User: What is the target?

Advisor: It is an integrase from Nocardioides sp. S5, possibly just one domain of the protein. The binder is a nanobody.

User: Here is the target sequence: MAGTRRLNEYLLAAHRDGRIKLASIAKMHSYHLARCLQFVRARRAQQAAHRQGMAVDEWVTLHGEPSTCLAQTTRDDFRAYSEHRRATVKHNSWNTEESSIAGFFSYAADVGWIERDPRPL

And the starting nanobody: QVQLVESGGGLVQAGGSLRLSCAASGSTSNIYLTGWYRQAPGKQRELVAVILSNGLTGYADSVEGRSTISSDNAKNTVYLQLSSLKPEDTAVYYCNAIKFAGPGSPDVYLYWGQGTQVTVSS

The two are predicted to dock like this:
């Protein structure tokens, strides 16, 4: 599965380190992080298709699915994702989802995958 | 568009073994994660084991050393091998799967199976 290596490493490391429960891996944290990752990957395809003047389906047929990983999420990507989710879910549900995503970005910064967390302060 | 069907449950003596199967059908490409859960009467559903698309696995403490999760991609099936079974392992066992939507779509889907009963007698 393209772009999932660091997501997979985070989930298992966070469980081993006691930061998340095992039950959360296959349910809450995995689902929250996978949704964010897929949004960013889709956004990359949409941006590339736009630059080339074609429909995103056409672009993906020619080039395949983007291999973008969650650690490559920019501030603009996360802002777009946050706006998308807040329009769809209750405030408390977004807070829980954002907390899961924050755990990933904090870990990624700690282990040197990224220089800073893309979420706003 | 994914259907998950568990099988392989049944009645077994303590100390015995079972292999549970989670067969996926329908649009099974882009399954990222498959997990096995169990629920005993009067208890909350708990994760037993998980397998990620890259083959990494995780196990609950209660079954570590006594269980193996594995996949056969050609059959679209994930297995949970349980050994040294105890009466405490008696539960309905469920599988789930997280699937990415097709390329260019931001969606992710969660599917559950119907469950298979495991009963361990002393």
């Amino acid at each position: 599965m393209a772009g999932t290596r660091r997501l997979n490493e985070y989930l298992l490391a966070a469980h081993r380190d006691g930061r998340i429960k095992l039950a959360s891996i296959a349910k809450m944290h995995s689902y929250h992080l996978a949704r964010c990752l897929q949004f960013v990957r889709a956004r990359r395809a949409q941006q590339a298709a736009h630059r080339q003047g074609m429909a995103v389906d056409e672009w993906v047929t020619l080039h395949g699915e983007p291999s973008t990983c969650l650690a490559q999420t920019t501030r603009d990507d996360f802002r777009a994702y946050s706006e998308h989710r807040r329009a769809t879910v209750k405030h408390n549900s977004w807070n829980t989802e954002e907390s899961s995503i924050a755990g990933f970005f904090s870990y990624a910064a700690d282990v040197g995958w990224i220089e800073r967390d893309p979420r706003p302060l | 568009q994914v259907q998950l069907v568990e099988s392989g449950g049944g009645l077994v003596q303590a100390g015995g073994s079972l292999r549970l199967s989670c067969a996926a059908s329908g649009s099974t490409s882009n399954i990222y994660l498959t997990g096995w859960y169990r629920q005993a009467p009067g208890k909350q559903r708990e994760l037993v084991a998980v397998i990620l698309s890259n083959g990494l696995t995780g196990y609950a403490d209660s079954v570590e050393g006594r269980s193996t999760i594995s996949s056969d991609n050609a059959k679209n099936t994930v297995y949970l091998q349980l050994s040294s079974l105890k009466p405490e392992d008696t539960a309905v066992y469920y599988c789930n799967a997280i699937k990415f939507a097709g390329p260019g779509s931001p969606d992710v889907y969660l599917y559950w199976g119907q469950g298979t009963q495991v009963t361990v007698s002393s």

Where does it sit on the target?

Advisor: On a mostly helical surface. Numbering is sequential along each chain, with no antibody scheme. The binder's CDR1 and CDR2 meet the target around N8 and L12, its framework rests near target L22 and A26, and CDR3 follows the target's helix from S30 to A42.

Nothing here is measured in a lab: structures and effects alike are computed predictions. Each trial makes swaps in the best nanobody so far, the template, and is compared with it.

User: The first trial is P106->F in CDR3. What happens?

Advisor: The variant is expected to be a weaker binder, so the template stays. P106 lies against target F39 and A42, whereas the phenylalanine version has no reliable pose. Proline is compact and restricts the backbone, and a large ring may fit this turn poorly.

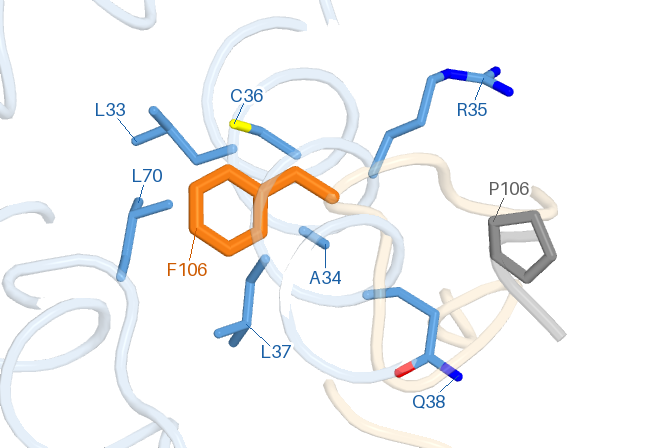
P106->F laid onto the template's pose near target R35, L37 and Q38, with the old side chain gray, the new one orange and target residues blue. In every panel, a dashed line is a polar contact in that particular model; the text counts only contacts that most of the models share.

User: What about N96->W, A101->Y and L110->F, all in CDR3?

Advisor: The modelled interface deteriorates, and the swaps are dropped. Binder N96 only grazes target A26, A101 grazes target Q38, and L110 rests on target Y31. With aromatics at all three, the nanobody cannot be placed with confidence. Crowding is plausible, but no single swap can be blamed.

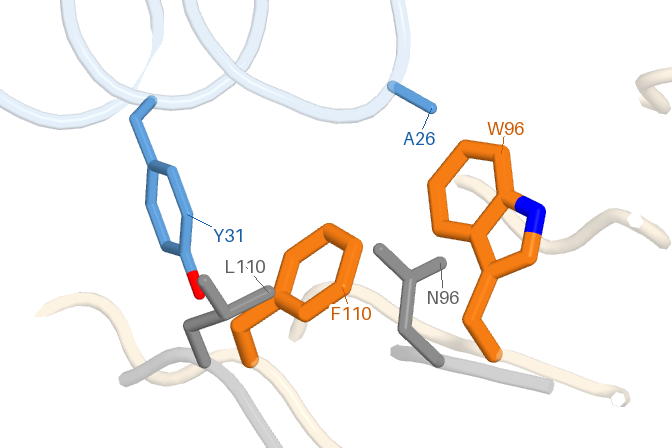
L110->F and N96->W beside target A26 and Y31.

User: And F100->E, in the same loop?

Advisor: That is predicted to destabilize the complex severely, and the template is unchanged. F100 nestles among target M1, T4, A34, Q38 and R41. The glutamate variant has no dependable pose. Although an arginine is nearby, a charge probably cannot replace a ring that covers so much nonpolar surface.

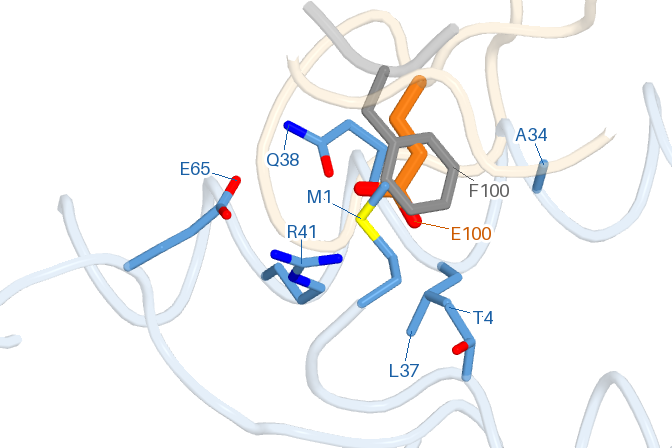
F100->E laid onto the template's pose among target M1, T4, A34, Q38 and R41.

User: How does S105->W in CDR3 fare?

Advisor: It is expected to be a weaker binder and is set aside. S105 hydrogen-bonds to target Q38 through its backbone. Tryptophan could do so in principle, but the variant's placement is uncertain, so its bulk may keep the loop from lying against the helix.

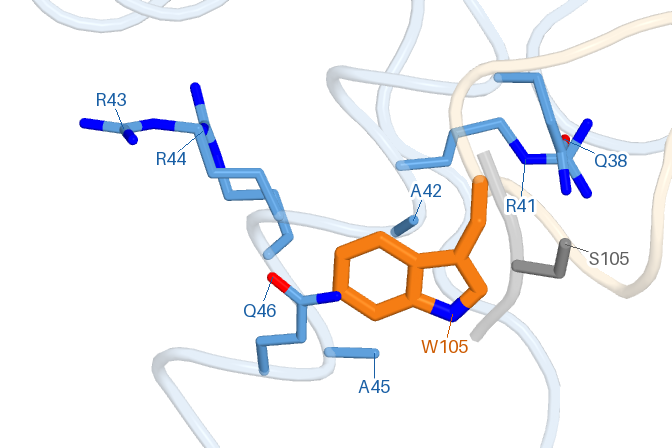
S105->W laid onto the template's pose near target Q38, R41 and A42.

User: What does L56->W in CDR2 do?

Advisor: The modelled interface improves greatly, and this becomes the template. The leucine contacts target L12, while tryptophan keeps that contact and reaches target L22. Binder V50 now meets L22 too. The broad indole ring seems well suited to covering this nonpolar patch.

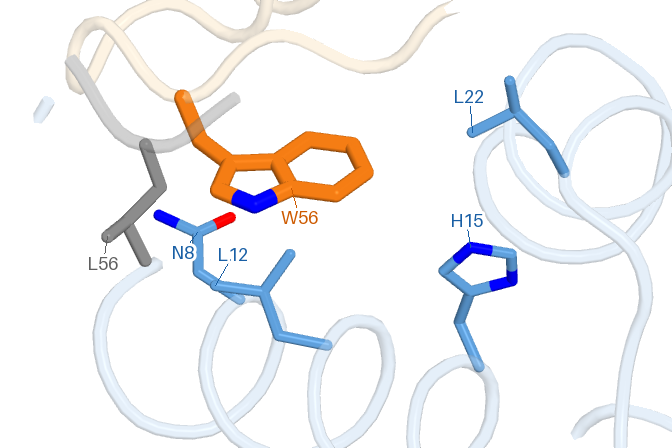
L56->W with target N8, L12, H15 and L22.

User: Next is I98->L in CDR3.

Advisor: This swap is predicted to stabilize the complex and is carried forward. Both side chains lie against target S30 and Y31, so the differences appear elsewhere. Binder W56 gains target H15 and I25, and L110 gains target K27, while P106 leaves target A42. Leucine branches farther from the backbone, which may let the nanobody settle differently without changing the chemistry.

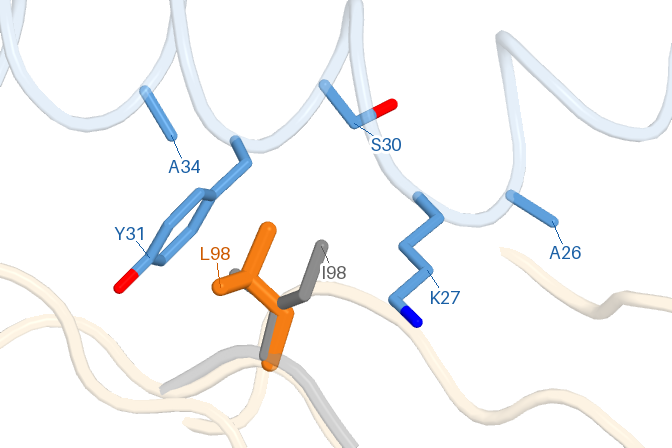
I98->L beside target S30, Y31 and A34.

User: What about L52->F in CDR2, with G102->D and G104->P in CDR3?

Advisor: The result is expected to be a stronger binder, and all three swaps enter the template. Binder L52 by now only skims target N8, and F52 brushes target N8, L11, I25 and S30. G102 lightly touches target Q38 and E65, whereas D102 has no lasting partner. G104's backbone hydrogen bond to target Q46 gives way to P104 resting on target V56.

Binder N30 also gains target M1, while binder L33 loses target A26 and W56 loses target H15 and L22. Replacing flexible glycines may steady the loop, but the credit cannot be divided among the swaps.

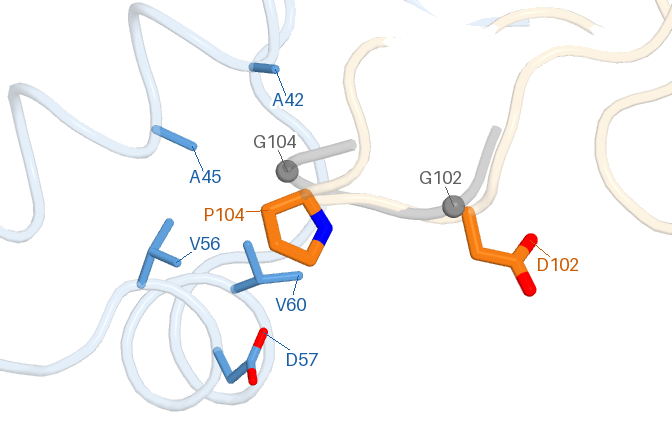
G104->P and G102->D near target A42, V56, D57 and V60.

User: Take Y32->V in CDR1, V50->I in CDR2 and P106->G in CDR3.

Advisor: The modelled interface deteriorates sharply, so none is kept. Binder Y32 lies along target T4, L7 and N8 and hydrogen-bonds to N8. Valine cannot make that side-chain bond and meets only target M1. I50 keeps target L22 but gives up A26, and G106 trades proline's hold on target F39 for glancing contacts.

New contacts, including a hydrogen bond from binder N30 to target E65, do not compensate. Losing the tyrosine is a plausible cause, though it is not isolated.

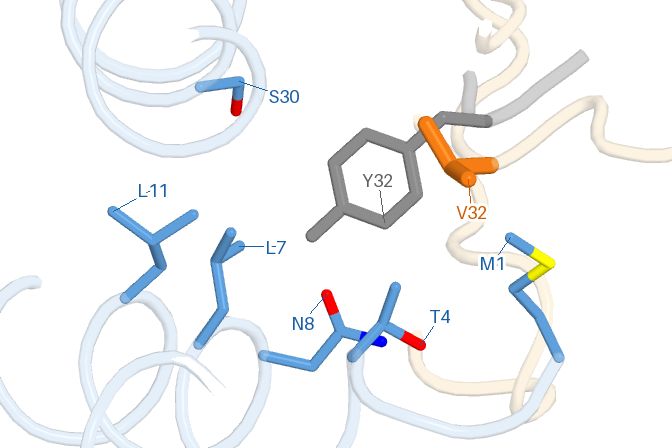
Y32->V near target M1, T4, L7 and N8.

User: And L33->I in CDR1?

Advisor: The modelled interface is essentially unchanged, and the template keeps leucine. Binder L33 only skims target A26 and S30, and isoleucine skims S30. Binder Y32 picks up target A34 as V50 loses target A26. A similar side chain in such loose contact seems to matter little.

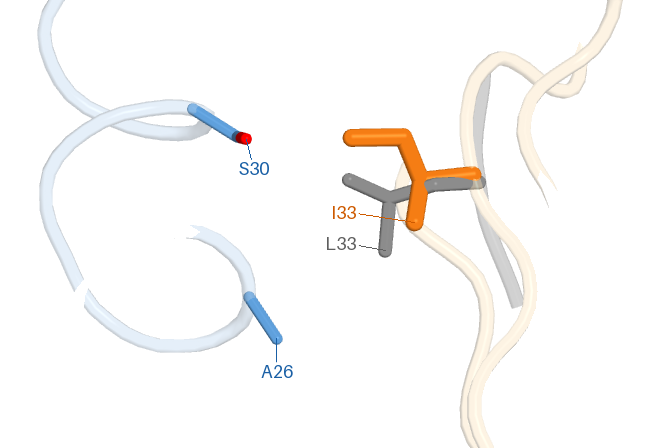
L33->I beside target A26 and S30.

User: What comes of I31->F in CDR1, V50->W in CDR2 and P106->A in CDR3?

Advisor: This is expected to be a much weaker binder and is discarded. In the template, I31 grazes target M1, V50 sits against target L22 and A26, and P106 rests on target F39. The variant has no trustworthy pose. Tryptophan may overfill valine's space, and alanine may loosen the turn, but these effects cannot be separated.

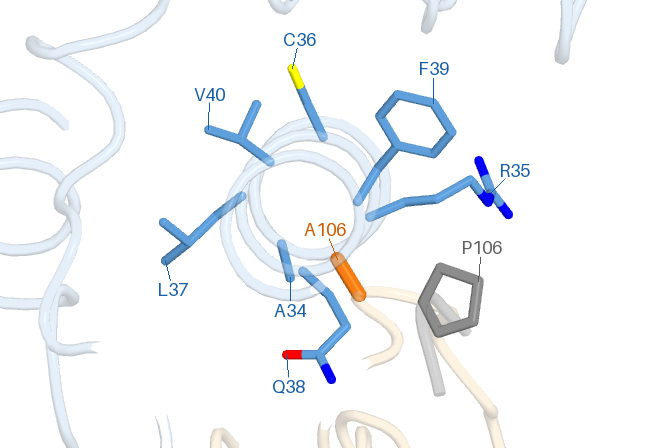
P106->A laid onto the template's pose near target R35, Q38 and F39.

User: How about I31->W in CDR1, W56->T in CDR2 and A101->Y in CDR3?

Advisor: Together they are predicted to destabilize the complex greatly, leaving the template as it is. Binder W31 finds no lasting contact where isoleucine brushes target M1. T56 still meets target L12, and Y101 keeps alanine's backbone hydrogen bond to target Q38.

Binder N30 loses target M1 and V50 loses target A26, though binder L33 and F52 gain contacts. The smaller, more polar threonine may cover L12 poorly, but the other swaps could contribute.

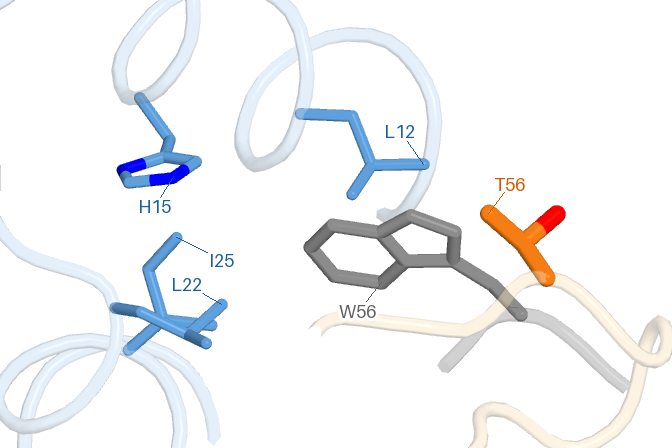
W56->T near target L12, H15, L22 and I25.

User: What does F100->Y in CDR3 do?

Advisor: The modelled interface deteriorates markedly, so phenylalanine stays. Tyrosine keeps target M1, T4, A34 and Q38 but loses L37, which F100 reaches in this template. Binder V50 also loses target A26 and V108 loses target Q38, despite gains by binder F52 and N54. The change is just a hydroxyl group, which suggests a snug pocket with little tolerance for extra length or polarity.

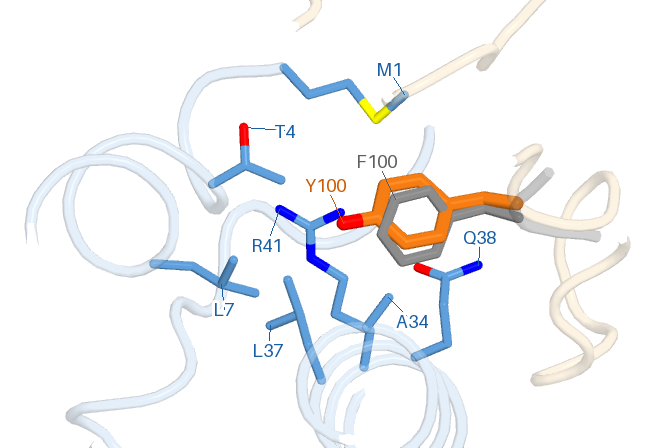
F100->Y among target M1, T4, A34, L37 and Q38.

User: And W56->L in CDR2?

Advisor: The variant is expected to be a weaker binder, and the template retains tryptophan. Leucine keeps target L12 and adds N8, which binder F52 also gains, while V50 loses target L22. The contacts alone do not clearly explain the drop. Still, tryptophan is favored over leucine in both backgrounds, perhaps because it covers more nonpolar surface.

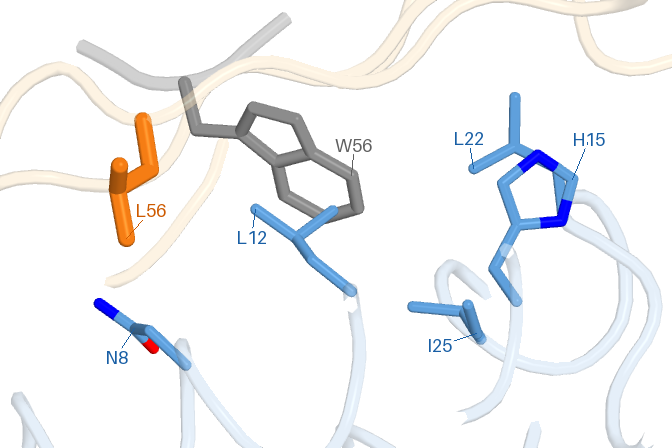
W56->L with target N8, L12 and L22.

User: How does L98->D in CDR3 turn out?

Advisor: It is predicted to destabilize the complex heavily and is not adopted. L98 lies against target S30 and Y31, but with aspartate no convincing pose emerges. Burying a short, charged side chain there probably costs water contacts with little in return, a penalty neither leucine nor isoleucine pays.

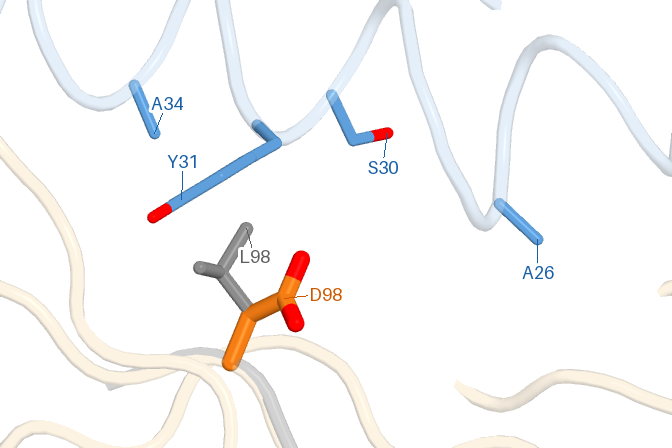
L98->D laid onto the template's pose near target S30, Y31 and A34.

User: What about Y32->R in CDR1, G58->I in CDR2 and F100->V in CDR3?

Advisor: The modelled interface deteriorates drastically, and the template stands. The variant cannot be positioned reliably. It replaces the tyrosine bonded to target N8 with a flexible, charged residue, adds bulk where glycine skims target L22, and shrinks the side chain beside target A34 and L37. Any of these could be responsible.

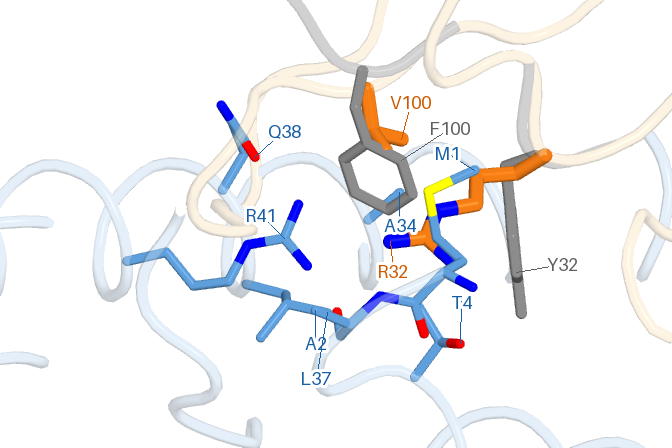
Y32->R and F100->V laid onto the template's pose near target M1, T4, A34 and L37.

User: And F100->W in CDR3?

Advisor: This is expected to be a far weaker binder, so it is not kept. F100 fits among target M1, T4, A34, L37 and Q38, while the tryptophan variant has no well-defined pose. Given the glutamate and tyrosine results, the pocket appears to select for both phenylalanine's size and its nonpolar character.

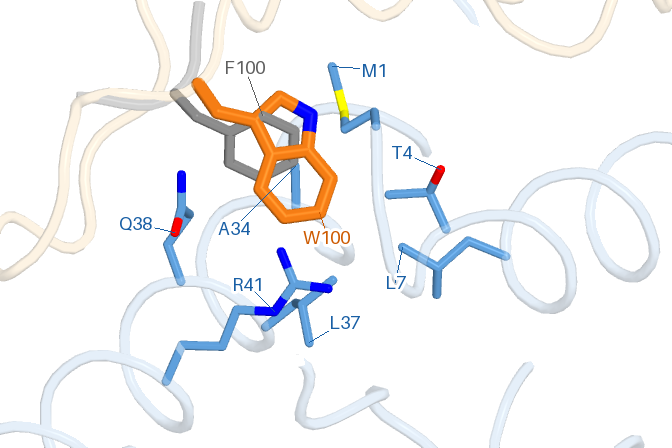
F100->W among target M1, T4, A34, L37 and Q38.

User: Which design is best overall?

Advisor: The template carrying L52->F, L56->W, I98->L, G102->D and G104->P. It is expected to be a much stronger binder than the start, and its interface is predicted with confidence.

Its sequence is: QVQLVESGGGLVQAGGSLRLSCAASGSTSNIYLTGWYRQAPGKQRELVAVIFSNGWTGYADSVEGRSTISSDNAKNTVYLQLSSLKPEDTAVYYCNALKFADPPSPDVYLYWGQGTQVTVSS

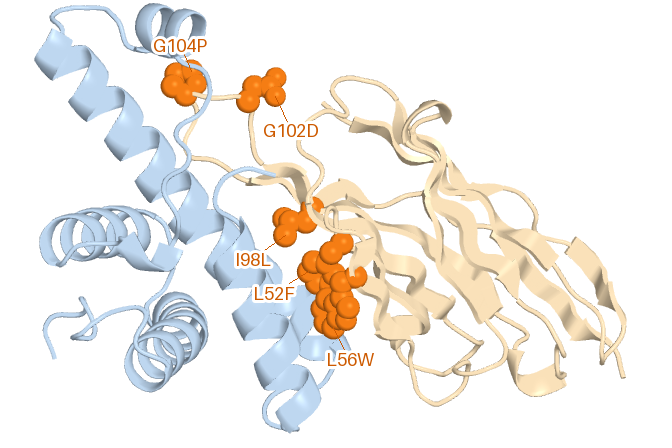
The whole final complex, with the target pale blue, the binder pale orange and side chains that differ from the start shown as orange spheres.

User: So what does this target want from a binder?

Advisor: The predictions favor closely fitted nonpolar side chains. The clearest preferences are binder F100 in the pocket by target A34 and L37, W56 over target L12, and L98 against target S30 and Y31.

Around them, CDR3 follows the target's helix, with backbone hydrogen bonds from A101 and S105 to target Q38, P106 on target F39, and V108 by target Y31 and R35. Binder Y32 bonds to target N8, while binder L47 and V50 cover target L22 and A26, although none of these last three is tested alone. F52, D102 and P104 are supported only as a group.

The predictions argue against an acidic residue at binder positions 98 or 100, even a closely related aromatic at 100, and large rings at 105 or 106. Extra bulk is clearly favored only at binder position 56, where the target offers more nonpolar surface to cover.